# Designing an antibody Fv against a Microbacteriaceae DNA-binding protein

Target DNA-binding protein: MTTAILDAVQVSPFLTEAQAASRLGVVPKTLRNWRSARTGPPALRLGRSVRYHIEGLDGWALEQTAA

Starting Fv, numbered sequentially along each chain: VH: QVQLVQSGAEVKKPGASVKVSCRASGYNFKIHAHSWVRQAPGQGLEWMGWIMALFDKTDYSQKLQGRVTMTTDTSTNTVYMELRTLQSDDTAVYYCARGSASNIEGYNTPDLDVWGQGTTVTVSS VL: DVVMTQSPLSLPVTLGQPASISCRSSQSLLDSNGNNFLNWFQQGPGQSPRRLIYKASNRASGVPDRFSGSGSGTDFTLKISRVEAEDVGVYYCMQTLHKPPTFGGGTKVEIK

Computed backbone of the complex, before any changes:
């Protein structure tokens, strides 16, 4: 396994909807439902795609477990 | 505790600029959007725009486009609003307010769940 | 811009009695998923606004259950079941479905 492939995967902080859903332990439809209700983790629209920044996803998740 | 603390009152002449600061504490500053809302004397509330540090994005009300700039400093958890070319009808109390982390896809933030104490800006000749 | 019209503009109330505030929007605030994007705020004398209700009917954290919101589409109501002295101030509705977000003109609640 080359270091370049691992570095490329590891340095991208933006996740697809499927990757973000997997990270949170939910299905992608849950993320879509949260977006339409204007709740859930922060999301960014890049053209036709939706992306989730890892810091936003994890930070939001931690806030859901507080108090 | 979650709070927003704003800089002190300002008195300005027409044509000048003002830069108001708003320091956040008690939450993850970077992942929340922050709005600015102003209230002219004896008047209601007017939304001015929002900024979110995580995505380095801003959105300004059309009425203020070109005159307003919002910035953040994540090392001090502070958001700034600068309004240029001030006129007397810019006299108001300026509030910062925390918005939703969830409303980034070009939508306005619906929450405004935590508000600063307000900063009075007086523009007089 | 979406115009938000509140009534009444001034509402003198007796302690312990109910109060009701109306907010009407020039455009529907109901989205295709059944959510109404309308918030209610209270601004006490000399104070910053605080959020009372979001998405028309959900109470914000720490808001007493004597406050309730209702309505859909263009017509919305904020109710206080039993007014207390701390409930004085100006109440604002705000729509967040259409850009820019816009506020109602306010309803001043005072004890008579």
């Amino acid at each position: 396994m080359t270091t370049a492939i691992l570095d490329a995967v590891q340095v991208s902080p933006f996740l697809t909807e499927a990757q973000a859903a997997s990270r949170l332990g939910v299905v992608p439809k849950t993320l879509r439902n949260w977006r339409s209700a204007r709740t859930g983790p922060p999301a960014l629209r890049l053209g036709r795609s939706v992306r989730y920044h890892i810091e936003g996803l994890d930070g939001w998740a931690l806030e859901q477990t507080a108090a | 505790q979650v709070q927003l603390v704003q800089s002190g009152a300002e008195v300005k002449k027409p044509g000048a600029s003002v830069k108001v600061s708003c320091r956040a504490s008690g939450y993850n500053f970077k992942i929340h959007a922050h709005s600015w809302v102003r209230q002219a004397p004896g008047q209601g509330l007017e939304w001015m725009g929002w900024i979110m540090a995580l995505f380095d994005k801003t959105d300004y009300s059309q009425k203020l486009q070109g005159r307003v700039t919002m910035t953040t400093d994540t090392s001090t958890n502070t958001v700034y609003m600068e309004l240029r070319t001030l006129q007397s009808d810019d006299t108001a109390v300026y509030y910062c307010a925390r918005g939703s982390a969830s409303n980034i896809e070009g939508y306005n933030t619906p929450d405004l769940d935590v508000w600063g104490q307000g900063t009075t800006v007086t523009v007089s000749s | 811009d979406v115009v938000m019209t509140q009534s009444p503009l001034s509402l003198p109330v007796t302690l312990g009695q109910p109060a009701s505030i109306s907010c009407r929007s020039s455009q529907s605030l109901l989205d295709s998923n059944g959510n109404n994007f309308l918030n209610w705020f209270q601004q006490g004398p000399g104070q910053s606004p605080r959020r009372l209700i979001y998405k028309a009917s959900n109470r914000a954290s720490g808001v007493p259950d004597r406050f309730s919101g209702s309505g859909s589409g263009t017509d919305f109501t904020l109710k206080i079941s039993r007014v207390e002295a701390e409930d004085v101030g100006v109440y604002y509705c705000m729509q967040t479905l259409h850009k820019p977000p816009t506020f109602g003109g306010g309803t001043k609640v005072e004890i008579k």

All structures and binding effects here come from computation, not measurement.

## Design 1

What does VH Y27Q/L54V/F55Q do to the starting Fv?

Prediction: Predicted affinity falls sharply, and no reliable pose emerges. Originally, VH F55 lies against target F14, P42, A43 and L44, VH L54 against target P42 and H53, and VH Y27 grazes target E63. Polar glutamine probably suits the hydrophobic patch poorly. The starting Fv remains the incumbent.

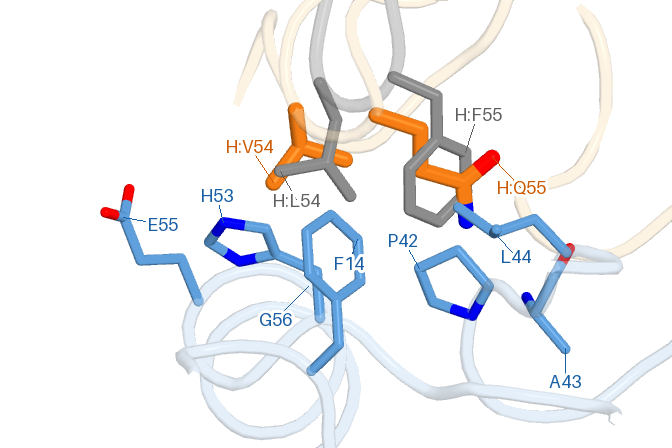
VH F55Q/L54V near target F14, P42 and H53, with old side chains gray, new ones orange and target residues blue. Here and below, any dashes link polar atoms that lie close in one sampled model; the description keeps to bonds found in a majority of the models.

## Design 2

How does VH N28D/K30R/K57N/I104H fare?

Prediction: Modelled affinity falls. VH R30 keeps lysine's salt bridge to target E55, while VH D28 and N57 make only glancing contact. VH H104 reaches target R35, but VH S102 loses its hydrogen bond to the target G40 backbone, which may outweigh that gain.

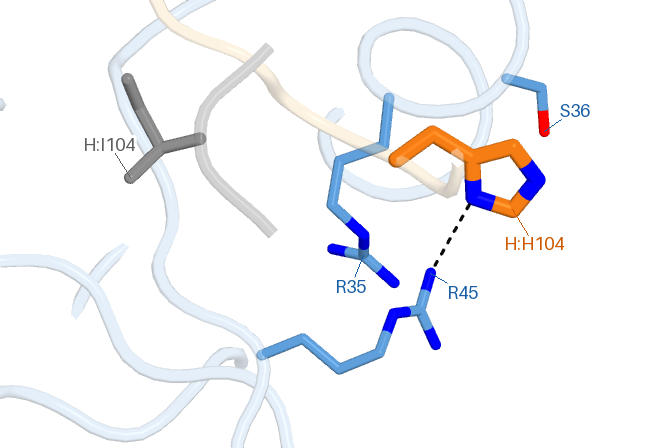
VH I104H near target R35, with the old binder overlaid on the new pose.

## Design 3

What follows from VH Y27F/I31L/L54F/I104V?

Prediction: Predicted affinity falls. VH F54 adds target E55 and G56, and VH V104 meets target R35. However, VH I31 covers target G56, G59 and W60, whereas leucine keeps only G59, and VH M52 and F55 lose target P42 and F14 respectively. Shape appears to matter alongside hydrophobicity.

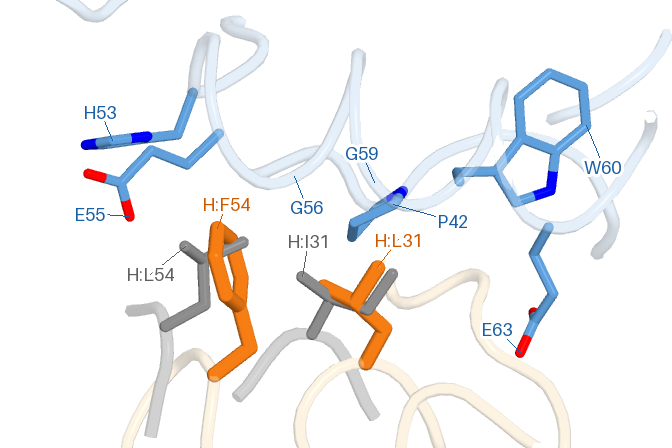
VH I31L/L54F near target H53, G56, G59 and W60.

## Design 4

What is the effect of VH I31K/L54I/I104R?

Prediction: Computed affinity falls steeply, with no dependable pose. Lysine puts a charge where VH I31 meets target W60, and VH R104 may approach the target's own arginines. Either could be costly.

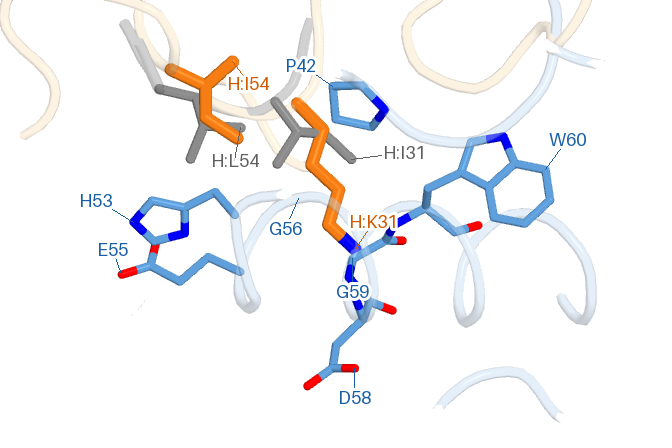
VH I31K/L54I overlaid on the earlier pose, near target H53 and W60.

## Design 5

How does VH Y27M/L54W/F55N/Y107L compare?

Prediction: There is a large fall in predicted affinity, and the binding mode is uncertain. VH Y27 and Y107 only skim the target in the incumbent, so likelier causes are tryptophan's bulk at VH 54 and the loss of the VH F55 ring.

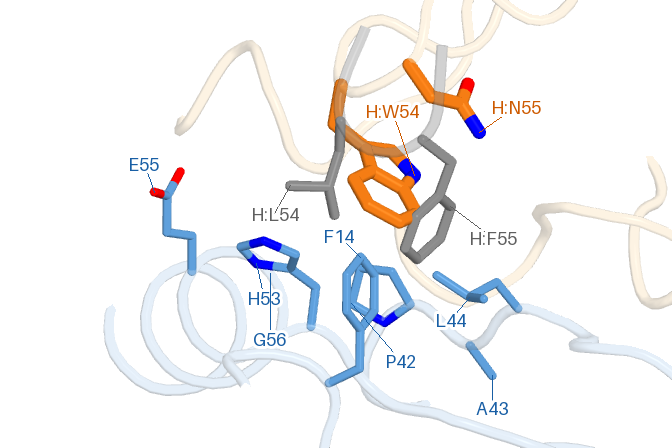
VH L54W/F55N near target F14, P42 and H53.

## Design 6

What happens with VH S102E and VL K55R?

Prediction: Predicted affinity holds about level, and the incumbent stays. VH E102 trades serine's hydrogen bond to target G40 for packing against target R38. VL R55 preserves the bond to the target A37 backbone, and VH E105 gains a salt bridge to target R45. Gains and losses seem to cancel.

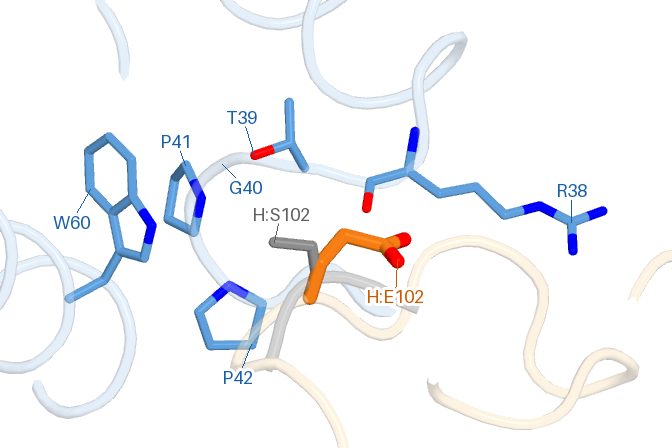
VH S102E near target R38, T39 and G40.

## Design 7

What do VH I31P and VL N33E/F37Y/T96S do?

Prediction: Expected affinity falls far, leaving no trustworthy pose. Proline may distort the loop that sets VH I31 against the target helix. VL F37 and T96, which both hold target R38, change too, so the cause is unresolved.

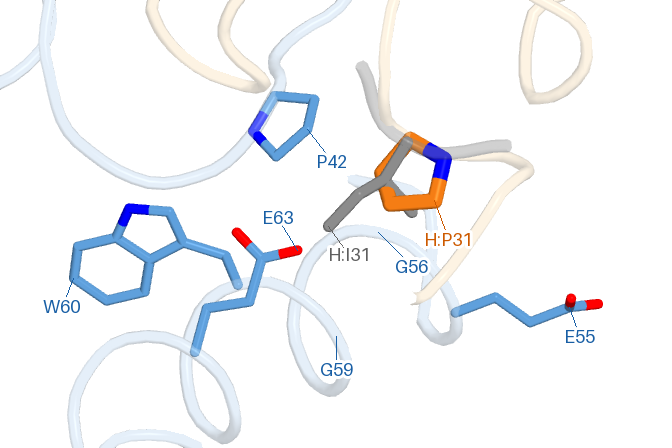
VH I31P near target G56, G59 and W60.

## Design 8

How does VH L54V with VL K55V perform?

Prediction: Predicted affinity falls. The shorter VH V54 keeps target H53 but exchanges P42 for E55. VL V55 cannot supply lysine's side-chain hydrogen bond to the target A37 backbone, and VL T96 loses its bond to target R38, suggesting a looser VL grip.

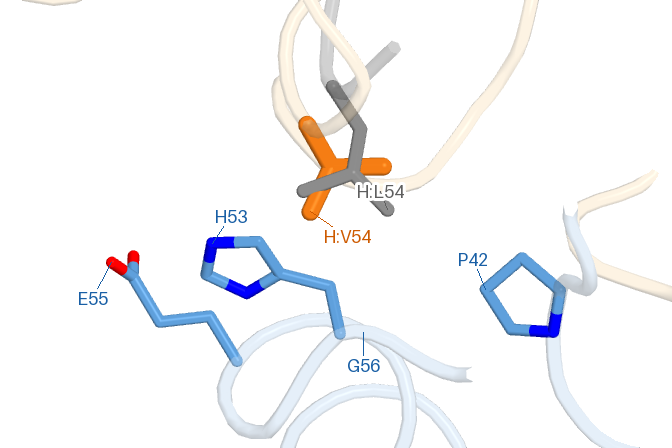
VH L54V near target P42, H53 and E55.

## Design 9

What comes of VH H32Y/L54I/K57M and VL N33E?

Prediction: Computed affinity falls. VH Y32 retains the hydrogen bond to target E63, while VH M57 and VL E33 settle against target L44 and S36 respectively. VH I54 leaves target P42, however, and VH S102 loses its bond to target G40, possibly costing more than the new contacts repay.

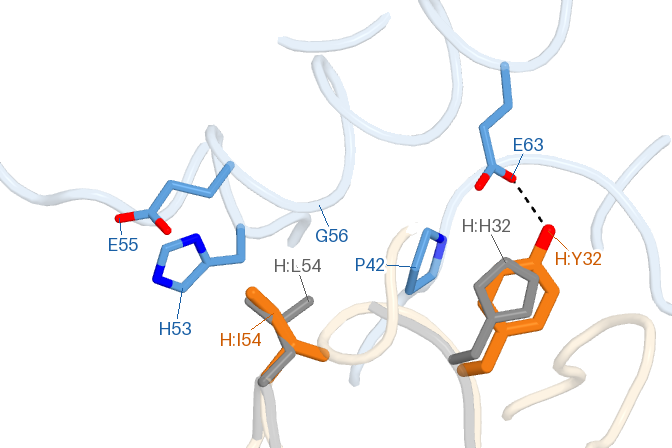
VH L54I/H32Y near target P42, H53 and E63.

## Design 10

How do VH N103T/I104V and VL F37W fare?

Prediction: Predicted affinity rises, making this the incumbent. VH 103, previously unengaged, forms a backbone-to-backbone hydrogen bond with target A43. The larger VL W37 ring covers target A37 as well as R38, and VL N33 gains a bond to target S36. VH V104 meets target R35, and VH E105 pairs with target R45. No single mutation can take the credit.

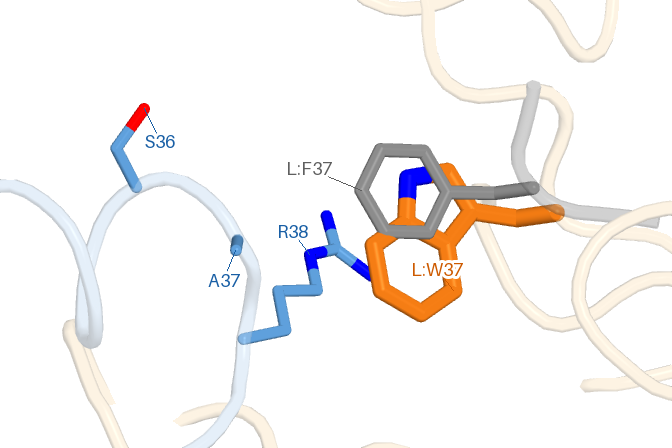
VL F37W near target S36, A37 and R38.

## Design 11

What does VH H32R/K57M/T103G do to this incumbent?

Prediction: Modelled affinity falls. VH R32 loses histidine's hydrogen bond to target E63, and VH G103 loses the backbone bond to target A43, perhaps because glycine loosens the loop. VH M57 again reaches target L44 without rescuing the design.

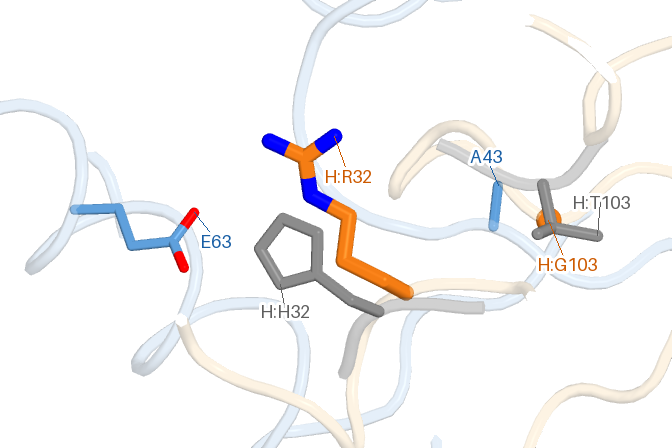
VH T103G/H32R near target A43 and E63.

## Design 12

What follows from VH A101P/S102P and VL N33D/N35Y?

Prediction: A rise in predicted affinity carries these mutations forward. VH P101 rests on target P42, which alanine only brushes, and VH P102 takes over the backbone bond to target A43 from VH T103. VL Y35 extends across target S36 and A37, while VL D33 keeps a bond to that serine. A stiffer loop and broader aromatic packing may both contribute.

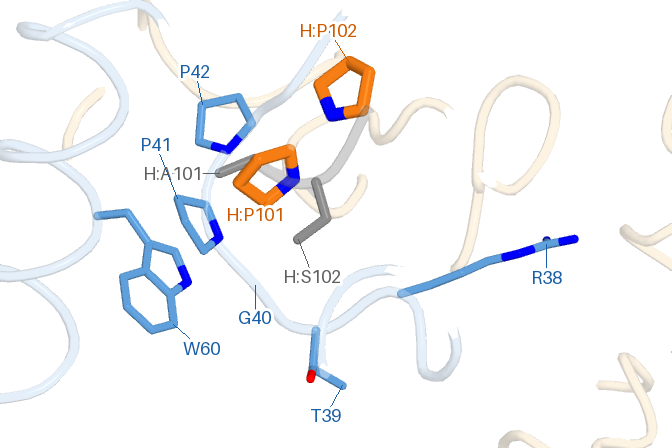
VH S102P/A101P near target G40, P41 and P42.

## Design 13

What happens with VH P102V/E105L/T109S and VL Y35D?

Prediction: Predicted affinity falls sharply. VH V102 loses the backbone bond to target A43, and VL D35 gives up tyrosine's packing on target S36 and A37. These losses probably outweigh the new contact between VH L105 and target R35. VH 109 still only grazes target R38.

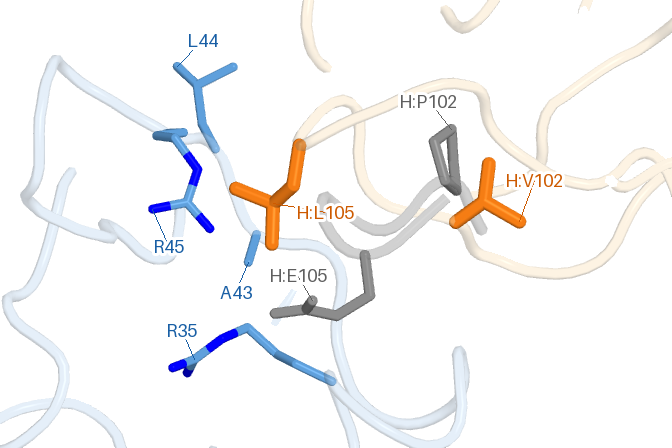
VH E105L/P102V near target R35 and A43, with the old binder overlaid on the new pose.

## Design 14

How does VH E105D/Y107K compare?

Prediction: Computed affinity rises, and this becomes the incumbent. VH D105 lies against target R45, whereas the preceding incumbent's glutamate has no stable contact. A short acidic side chain may suit that arginine, although no salt bridge appears. VH F55 also gains target F14 and H53. VH 107 has no lasting contact before or after, leaving its role unexplained.

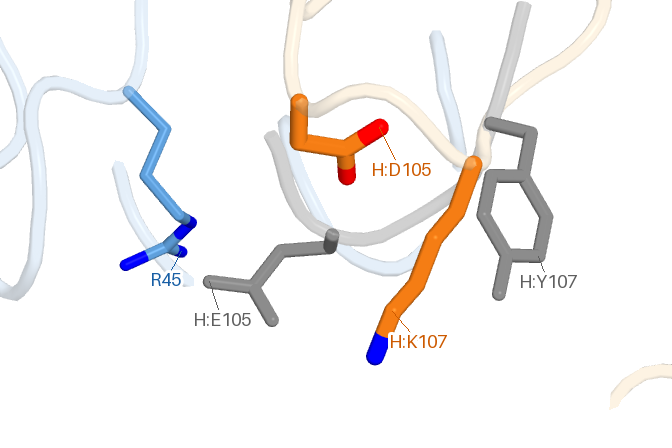
VH E105D/Y107K with target R45, the old binder overlaid on the new pose.

## Design 15

What is the effect of VH K30R/L54K/S100T/T103A?

Prediction: Expected affinity falls steeply, and no pose is convincing. Lysine brings charge to where VH L54 meets target H53, a plausible penalty. Alanine may also weaken the packing of VH 103 on target A43. VH R30 is less suspect, since it keeps the salt bridge in design 2.

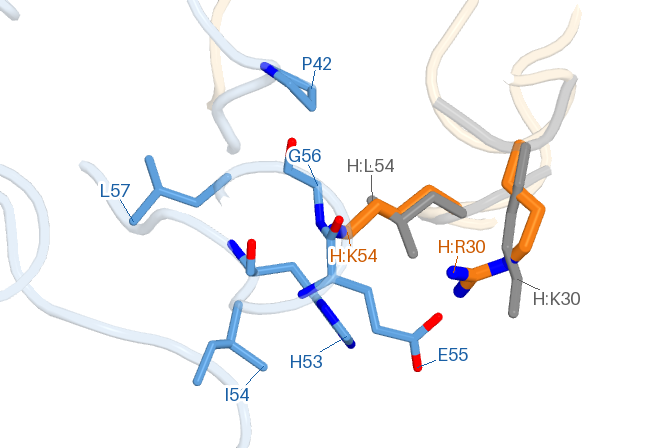
VH L54K/K30R overlaid on the earlier pose, near target H53 and E55.

## Design 16

What do VH T103N and VL Y35D/W37F do?

Prediction: The fall in predicted affinity is large. Both smaller VL side chains stop packing against target A37. Target A43 loses its contact with VH 103 and its backbone bond to VH P102. Design 13 shares VL Y35D and that broken bond, suggesting that one or both matter.

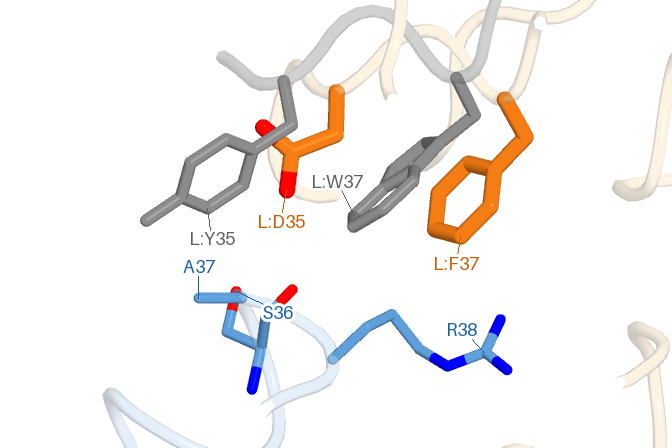
VL W37F/Y35D near target S36, A37 and R38.

## Design 17

What comes of VH P101A/P102S/T103G?

Prediction: Predicted affinity falls. VH S102 bonds to the backbone of target R38 and T39, but VH 102 and V104 lose their backbone bonds to target A43. VH A101 only skims target P42, and VH G103 disengages. A more flexible loop probably pairs less well with the target strand.

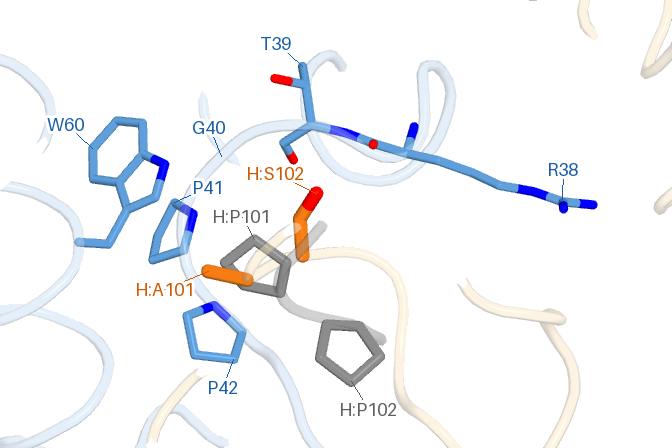
VH P102S/P101A near target R38, T39 and P42.

## The resulting Fv

Design 14 is the best overall, with predicted affinity far above the start and a confidently modelled interface. It carries VH A101P/S102P/N103T/I104V/E105D/Y107K and VL N33D/N35Y/F37W.

Final sequence: VH: QVQLVQSGAEVKKPGASVKVSCRASGYNFKIHAHSWVRQAPGQGLEWMGWIMALFDKTDYSQKLQGRVTMTTDTSTNTVYMELRTLQSDDTAVYYCARGSPPTVDGKNTPDLDVWGQGTTVTVSS VL: DVVMTQSPLSLPVTLGQPASISCRSSQSLLDSDGYNWLNWFQQGPGQSPRRLIYKASNRASGVPDRFSGSGSGTDFTLKISRVEAEDVGVYYCMQTLHKPPTFGGGTKVEIK

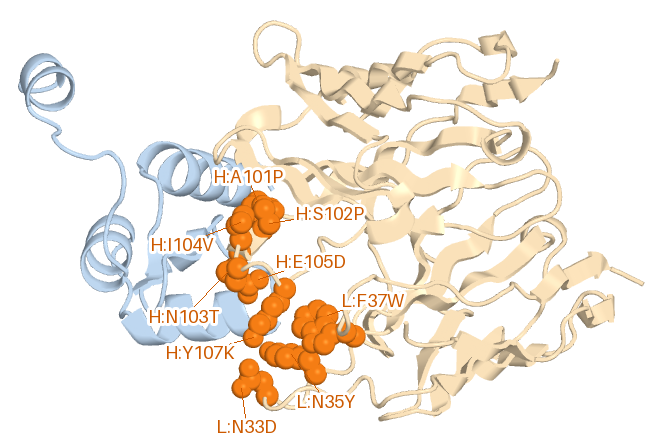
The final complex, with the target pale blue, the binder pale orange and side chains that differ from the start as orange spheres.

## What this target wants

Mutations always come in groups here, so individual preferences are inferred.

Along target P42 to R45, the predictions favor a firm CDR-H3 that pairs backbone to backbone, with prolines at VH 101 and 102, β-branched residues at 103 and 104, and aspartate at 105. Over target S36 to R38, they favor large aromatics at VL 35 and 37, supported by hydrogen bonds from VL D33, K55 and the T96 backbone.

They also favor keeping hydrophobic VH I31 against target G59 and W60, and VH M52, L54 and F55 on the patch around target P42 and H53. Target E55 takes a positive partner at VH 30, and target E63 a hydrogen-bonding ring such as VH H32.

The predictions disfavor designs with lysine or proline at VH 31, polar residues at VH 55, glycine at VH 103, aspartate at VL 35, or any tested replacement of VH L54.